Q: What surface of the target does the binder cover?

A: The binder, a nanobody, covers a patch of helices and loops on a Fido domain-containing protein from Isoptericola. The structures and binding effects described here are computed estimates, which only experiments could confirm.

Q: These are the starting sequences, each numbered sequentially along its chain.

Target: MTAAVEYLRLTEVFAIIEYHRWEVRDVGLLDQTVQRPQAVVFGTELYPHLHAKAAALMDSFNRLHPLQDGNKRLSWLAVVIFYRKNGVRLVANVDDAEAFVMGVASDHRPLEDMASWFADHADPKV

Nanobody: EVQLVESGGGLVQPGGSLRLSCAASGRISSSGIMGWYRQAPGKGRELVAGIVLRQGIKGYADSVKGRFTISRDNAKNTLYLQMNSLRPEDTAVYYCAFSSIVYYKVTAANFDYWGQGTLVTVSS

Computed backbone of the complex, before any changes:
């Protein structure tokens, strides 16, 4: 049995946004972004693995742009907090993390590639 | 750009069958979702059936379970809705819809592309 996944709450995301003085463009899109990792569509969990959930979270910020500005930085912070809530630490220097997020935003990389990157940088490995 | 064209609507007696087709042109993302919606006069659009393209996960409205079947022909880039045991309350304009992303909830507002619709009339 695996432990139940702990998901990011919308209230936690608003706290981050307020701290950084970012502006929400669309609250509905923000809610969709935060909820995407736990999507159950037609009775099936769409993102069944921790790293796939993280990829979905980051992808949603960068595709839906729920903020006026800061979507890329928030996508990284959200994923870091998501992993921490689940006992995982991402291990990457700032430049590598920034390059990764920039590539995700510009290329719309497949979720599988993003999940692999997260798996490679996760501690402990899950 | 994606274009969707429905066909196969018509007049049918209660208990009859119809098969709707939705021909898609343009690039259909394998990470998206397609669905059939219907809209009766004076009512909002409701999801009838959907399919998550990558995983093949299918869903149906309770009112059509056991009677309708969604399927896809990847080679022809065509979505189908087989409608059996039709009832007068199935009378509606049926729309094909596509989104390149699967949101956490499936709602009409989350679909980017829509066909023009095909009329199904079930009349006794």
């Amino acid at each position: 049995m695996t432990a139940a996944v702990e998901y990011l709450r919308l209230t936690e995301v608003f706290a981050i946004i307020e701290y950084h003085r970012w502006e929400v463009r669309d609250v509905g899109l923000l809610d969709q972004t935060v909820q995407r990792p736990q999507a159950v569509v037609f009775g099936t969990e769409l993102y069944p693995h921790l790293h796939a959930k993280a990829a979905a979270l980051m992808d949603s910020f960068n595709r839906l742009h729920p903020l006026q500005d800061g979507n890329k930085r928030l996508s990284w912070l959200a994923v870091v907090i998501f992993y921490r809530k689940n006992g995982v630490r991402l291990v990457a220097n700032v430049d590598d993390a920034e390059a990764f997020v920039m590539g995700v935003a510009s290329d719309h990389r497949p979720l599988e590639d993003m999940a692999s990157w997260f798996a490679d940088h996760a501690d402990p490995k899950v | 750009e994606v274009q969707l064209v429905e066909s196969g609507g018509g007049l049918v007696q209660p208990g009859g069958s119809l098969r709707l087709s939705c021909a898609a042109s343009g690039r259909i993302s394998s990470s998206g979702i397609m669905g059939w919606y219907r809209q009766a006069p004076g009512k909002g659009r409701e999801l009838v059936a959907g399919i998550v393209l990558r995983q093949g996960i299918k869903g149906y409205a309770d009112s059509v379970k056991g009677r309708f079947t969604i399927s896809r022909d990847n080679a022809k880039n065509t979505l189908y809705l087989q409608m059996n045991s039709l009832r007068p309350e199935d009378t509606a304009v049926y729309y094909c819809a596509f989104s390149s992303i699967v949101y956490y909830k499936v709602t009409a507002a989350n679909f980017d592309y829509w066909g023009q619709g095909t009329l199904v009339t079930v009349s006794s």

Substitutions are in the nanobody, and each mutant is compared with the parent, the best design so far. What does G59K do?

A: G59, in CDR2, grazes target F42. The mutant ranks worse, and the model cannot place it reliably on the target. There may be too little room for lysine.

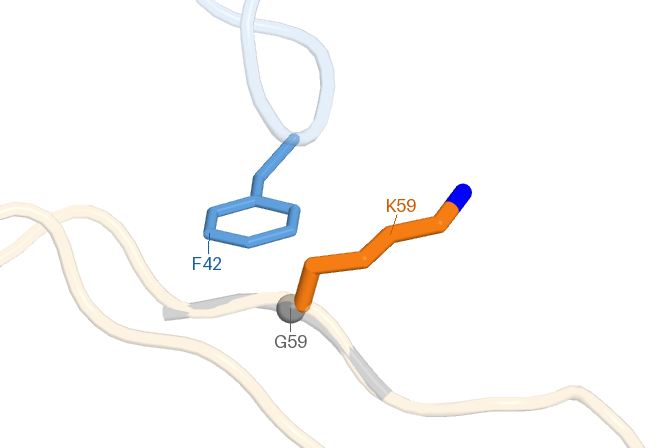
G59K beside target F42, overlaid on the parent's pose, with the old side chain gray, the new one orange and target residues blue. Throughout, dashed lines are the polar contacts of just the one model drawn; the text follows the consensus of the predictions, so the two can differ.

Q: And I51L/G59S?

A: Both CDR2 residues lightly touch target F42. The pair is predicted to impair binding. No dependable pose emerges, and either substitution could be responsible.

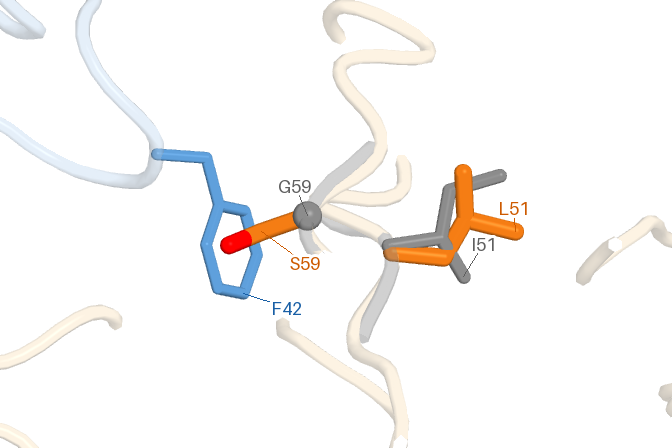
I51L/G59S near target F42, overlaid on the parent's pose.

Q: What about I33V/Q55I/S100Q?

A: I33 in CDR1 rests against target F42, while Q55 in CDR2 and S100 in CDR3 skim target L46 and R63, respectively. This mutant ranks lower. Its placement is uncertain; shortening I33 might weaken the packing, but the three effects cannot be separated.

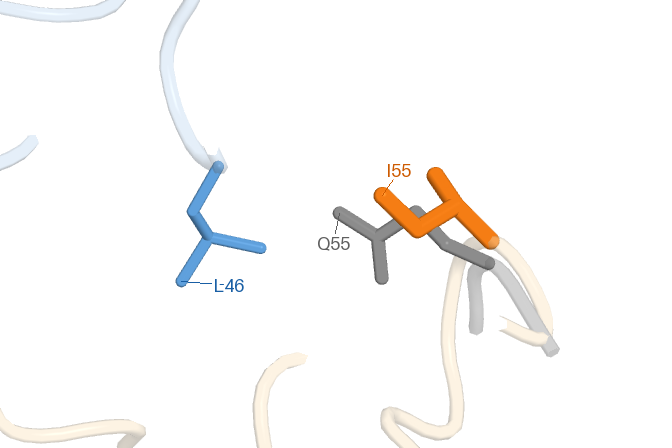
Q55I with target L46.

Q: How does I101L fare?

A: I101, in CDR3, lies against target R36. The ranking is about level, so the parent stays. Leucine leans on target L64 instead, apparently trading one hydrophobic contact for a comparable one.

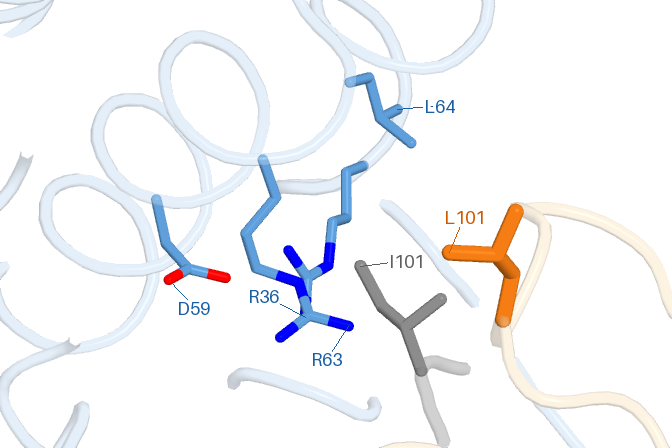
I101L among target R36, D59, R63 and L64.

Q: What happens with I57D/V102P/Y104N?

A: I57 in CDR2 meets target T44; in CDR3, V102 meets target L46, and Y104 meets target Q32 and Q35. The mutant is less likely to bind, by the model, and has no trustworthy pose. Lost nonpolar surface or a loop constrained by proline could be the cause.

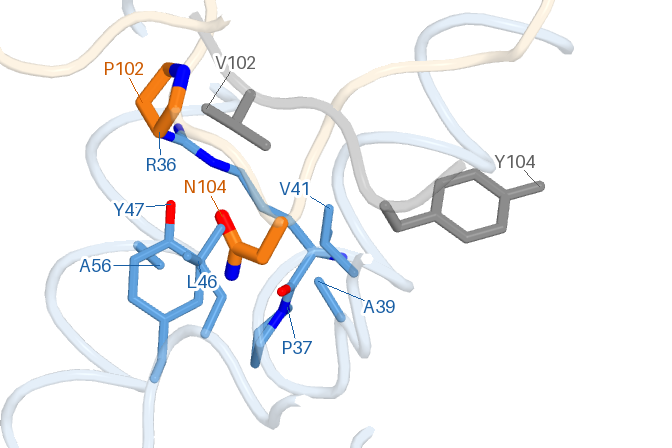
V102P and Y104N overlaid on the parent's pose, near target residues including R36, V41 and L46.

Q: And G59S alone?

A: The glycine just brushes target F42. Serine ranks worse, again without a reliable pose. Since a small side chain fails along with a long one, the site may need glycine's compactness or backbone freedom.

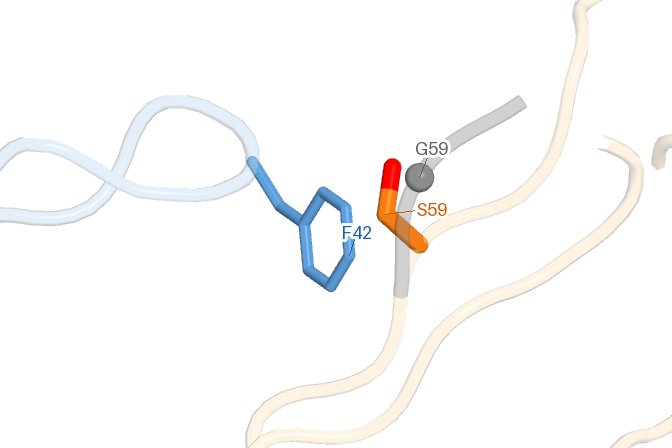
G59S beside target F42.

Q: What does Q55W/I57T do?

A: Q55 sits at the edge of target L46, and I57 packs against target T44. Together the substitutions are predicted to impair binding. The model finds no convincing placement, leaving open whether tryptophan's bulk or threonine's smaller nonpolar surface matters.

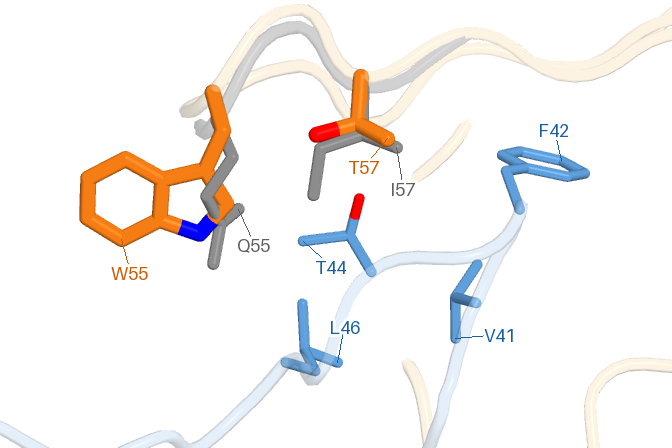
Q55W/I57T overlaid on the parent's pose, with target V41, F42, T44 and L46.

Q: How about S31D?

A: S31, in CDR1, has no consistent contact with the target. The mutant ranks better and becomes the parent. Aspartate hydrogen-bonds to the backbone of target L111 and packs against that residue, probably giving CDR1 an extra anchor.

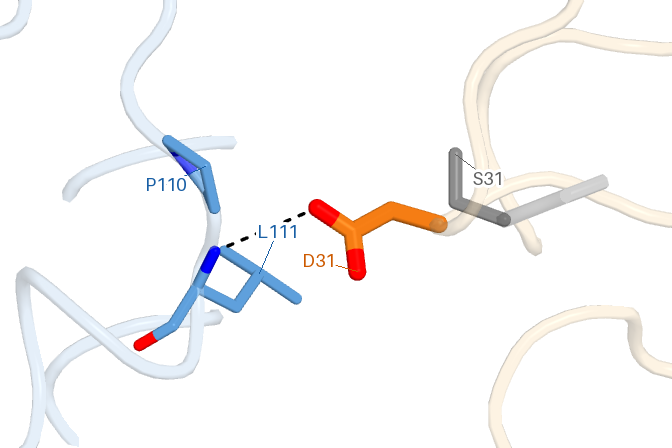
S31D with target P110 and L111.

Q: And Y103Q?

A: Y103, in CDR3, lies against target Q32 and L64. Predicted binding is essentially unchanged, and the parent is kept. Glutamine retains only the L64 contact, which suggests that the tyrosine ring is dispensable.

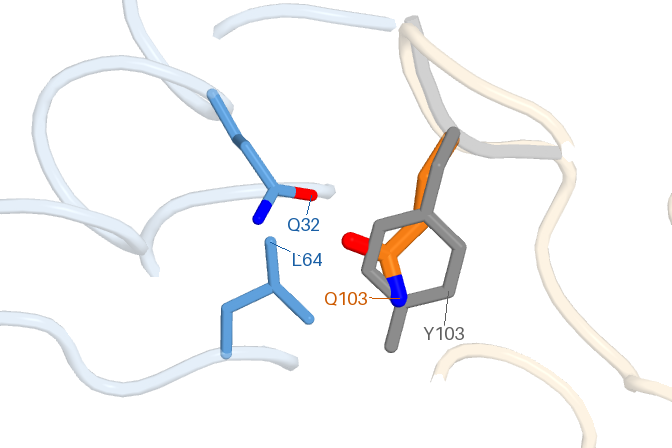
Y103Q with target Q32 and L64.

Q: What about D31N?

A: D31 holds target L111 through packing and a hydrogen bond to its backbone. The mutant ranks lower. Asparagine makes no lasting contact despite its similar size, so the charged carboxylate, a stronger hydrogen-bond acceptor, seems to be what counts.

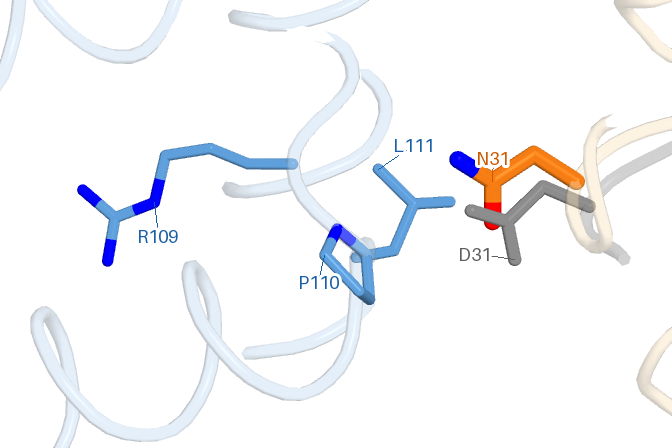
D31N near target R109, P110 and L111.

Q: How does Y103H fare?

A: The tyrosine again starts against target Q32 and L64. Histidine is predicted to improve binding and is carried forward. It hydrogen-bonds to Q32. Its compact ring may present a polar atom at a distance and angle that neither tyrosine nor glutamine achieves.

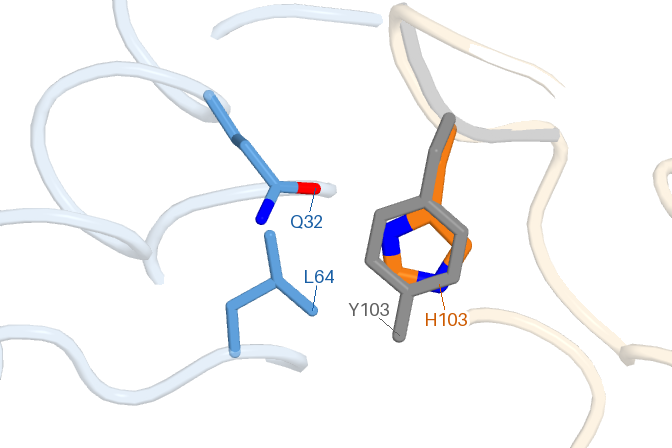
Y103H with target Q32 and L64.

Q: What does Y104L do?

A: In this parent, Y104 rests on target Q35 and A39. The mutant ranks about the same and is not adopted. Leucine keeps both contacts and adds target Q32, while nanobody V102 gains target V41. These extra contacts bring no evident benefit, but an aliphatic side chain seems adequate here.

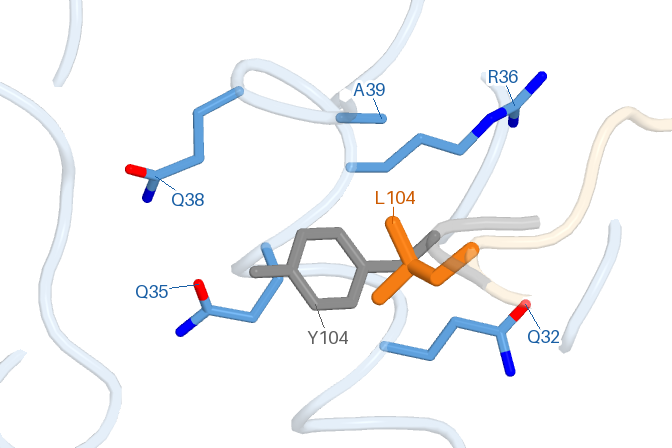
Y104L among target Q32, Q35, R36, Q38 and A39.

Q: And I33E/K58N/V102S?

A: I33 packs against target F42, which K58 in CDR2 only grazes. V102 contacts target L46 and makes a backbone hydrogen bond to target R36. The mutant ranks far worse, with no credible pose. Putting charged or polar groups against F42 and L46 plausibly spoils hydrophobic packing, though no single substitution can be blamed.

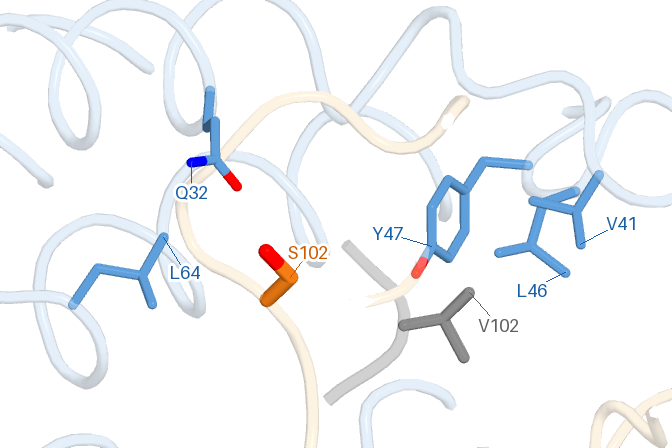
V102S overlaid on the parent's pose, with target Q32, V41, L46, Y47 and L64.

Q: What happens with G50A/V106E?

A: G50 in CDR2 is in marginal contact with target F42, as is V106 in CDR3 with target V41 and F42. The mutant is less likely to bind, by the model. A50 packs against F42, but nanobody I33 and framework residue L47 lose it, and E106 finds no stable partner.

Nanobody D31 swaps its hydrogen bond to target L111 for a salt bridge with target R63, while nanobody V52 and Q55 settle against target V41 and L46, respectively. The interface seems to shift, perhaps pushed by the added methyl or by a charge beside nonpolar residues.

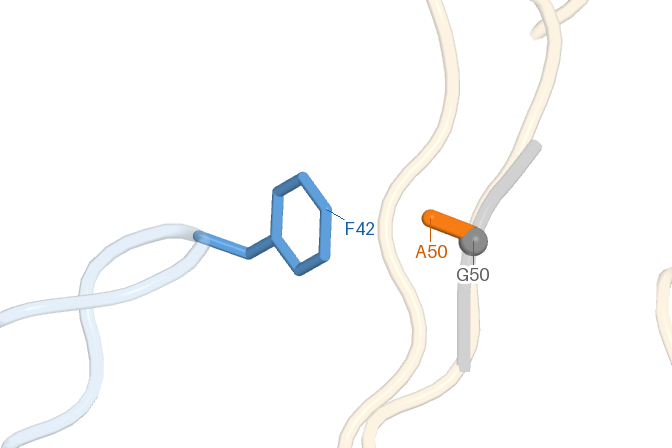
G50A beside target F42.

Q: How about K58T/I101F/Y104L?

A: K58 skims target F42, I101 now contacts target R36, R63 and L64, and Y104 contacts target Q35 and A39. This mutant ranks higher and becomes the parent. T58 remains peripheral, and F101 keeps the same three partners. L104 packs against target Q32, Q35, R36 and A39, and makes a backbone hydrogen bond to Q32.

Y104L alone was neutral, so the gain probably involves another substitution or the combination. Phenylalanine's broad face could suit the arginines and leucine around it, but its effect is not isolated.

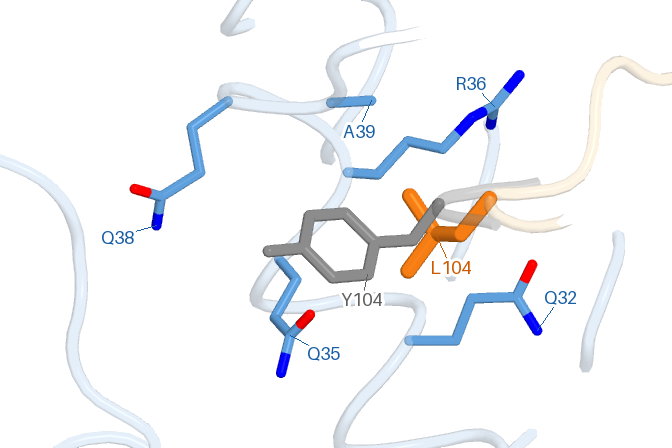
Y104L with target Q32, Q35, R36, Q38 and A39.

Q: What does R54P/S100D do?

A: R54, in CDR2, forms a salt bridge with target E112. S100 hydrogen-bonds to target R63 through both backbone and side chain. The pair is predicted to improve binding and is kept. P54 has no regular target contact, while D100 preserves the backbone bond and forms a salt bridge with R63. That charge pairing may outweigh the lost one, or proline may stiffen CDR2 helpfully.

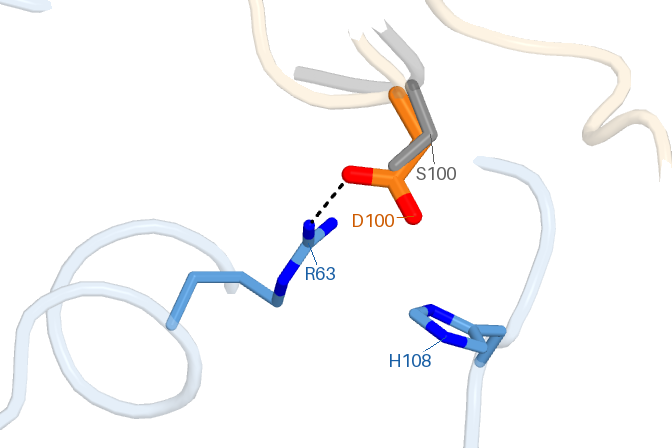
S100D with target R63 and H108.

Q: And G59I?

A: G59 still only brushes target F42. The mutant ranks far lower and cannot be placed with confidence. Like lysine and serine, isoleucine may crowd the site or strain the backbone, and being hydrophobic does not appear to compensate.

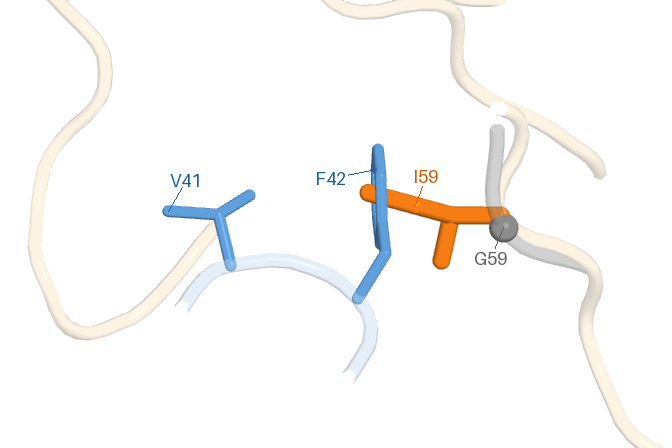
G59I overlaid on the parent's pose, near target V41 and F42.

Q: Which design is best overall?

A: The one carrying S31D/R54P/K58T/S100D/I101F/Y103H/Y104L. It ranks far better than the start, and its predicted interface is confident.

Final nanobody: EVQLVESGGGLVQPGGSLRLSCAASGRISSDGIMGWYRQAPGKGRELVAGIVLPQGITGYADSVKGRFTISRDNAKNTLYLQMNSLRPEDTAVYYCAFSDFVHLKVTAANFDYWGQGTLVTVSS

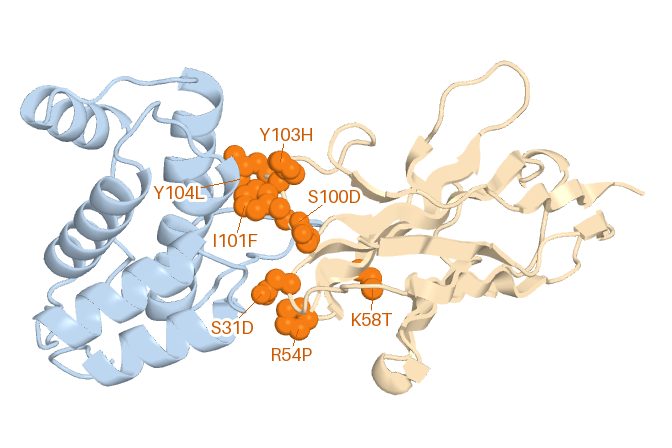
The final complex, with the target pale blue, the nanobody pale orange and side chains that differ from the start as orange spheres.

Q: What does this target want from a binder?

A: The predictions favor a hydrophobic cradle for the target loop bearing F42, T44 and L46. Nanobody I33, L47, V52, I57 and V106 surround F42, with I57 also reaching T44, and V52 and V102 covering L46. Along the target's helices, they favor nonpolar side chains at nanobody positions 101 and 104: phenylalanine against R36, S60, R63 and L64, and leucine against Q32, Q35, R36 and A39.

They also favor well-placed polar partners: aspartate at nanobody position 31 for the target L111 backbone, histidine at 103 for target Q32 and, with less direct evidence, aspartate at 100 for target R63. Nanobody Q55 adds a hydrogen bond to the target L46 backbone, and V102 a backbone bond to target R36. The salt bridge to target E112 appears expendable.

The predictions argue against replacing nanobody G59 or neutralizing D31. They also disfavor charged or polar residues in the hydrophobic cradle, although that evidence comes only from mutants with several substitutions.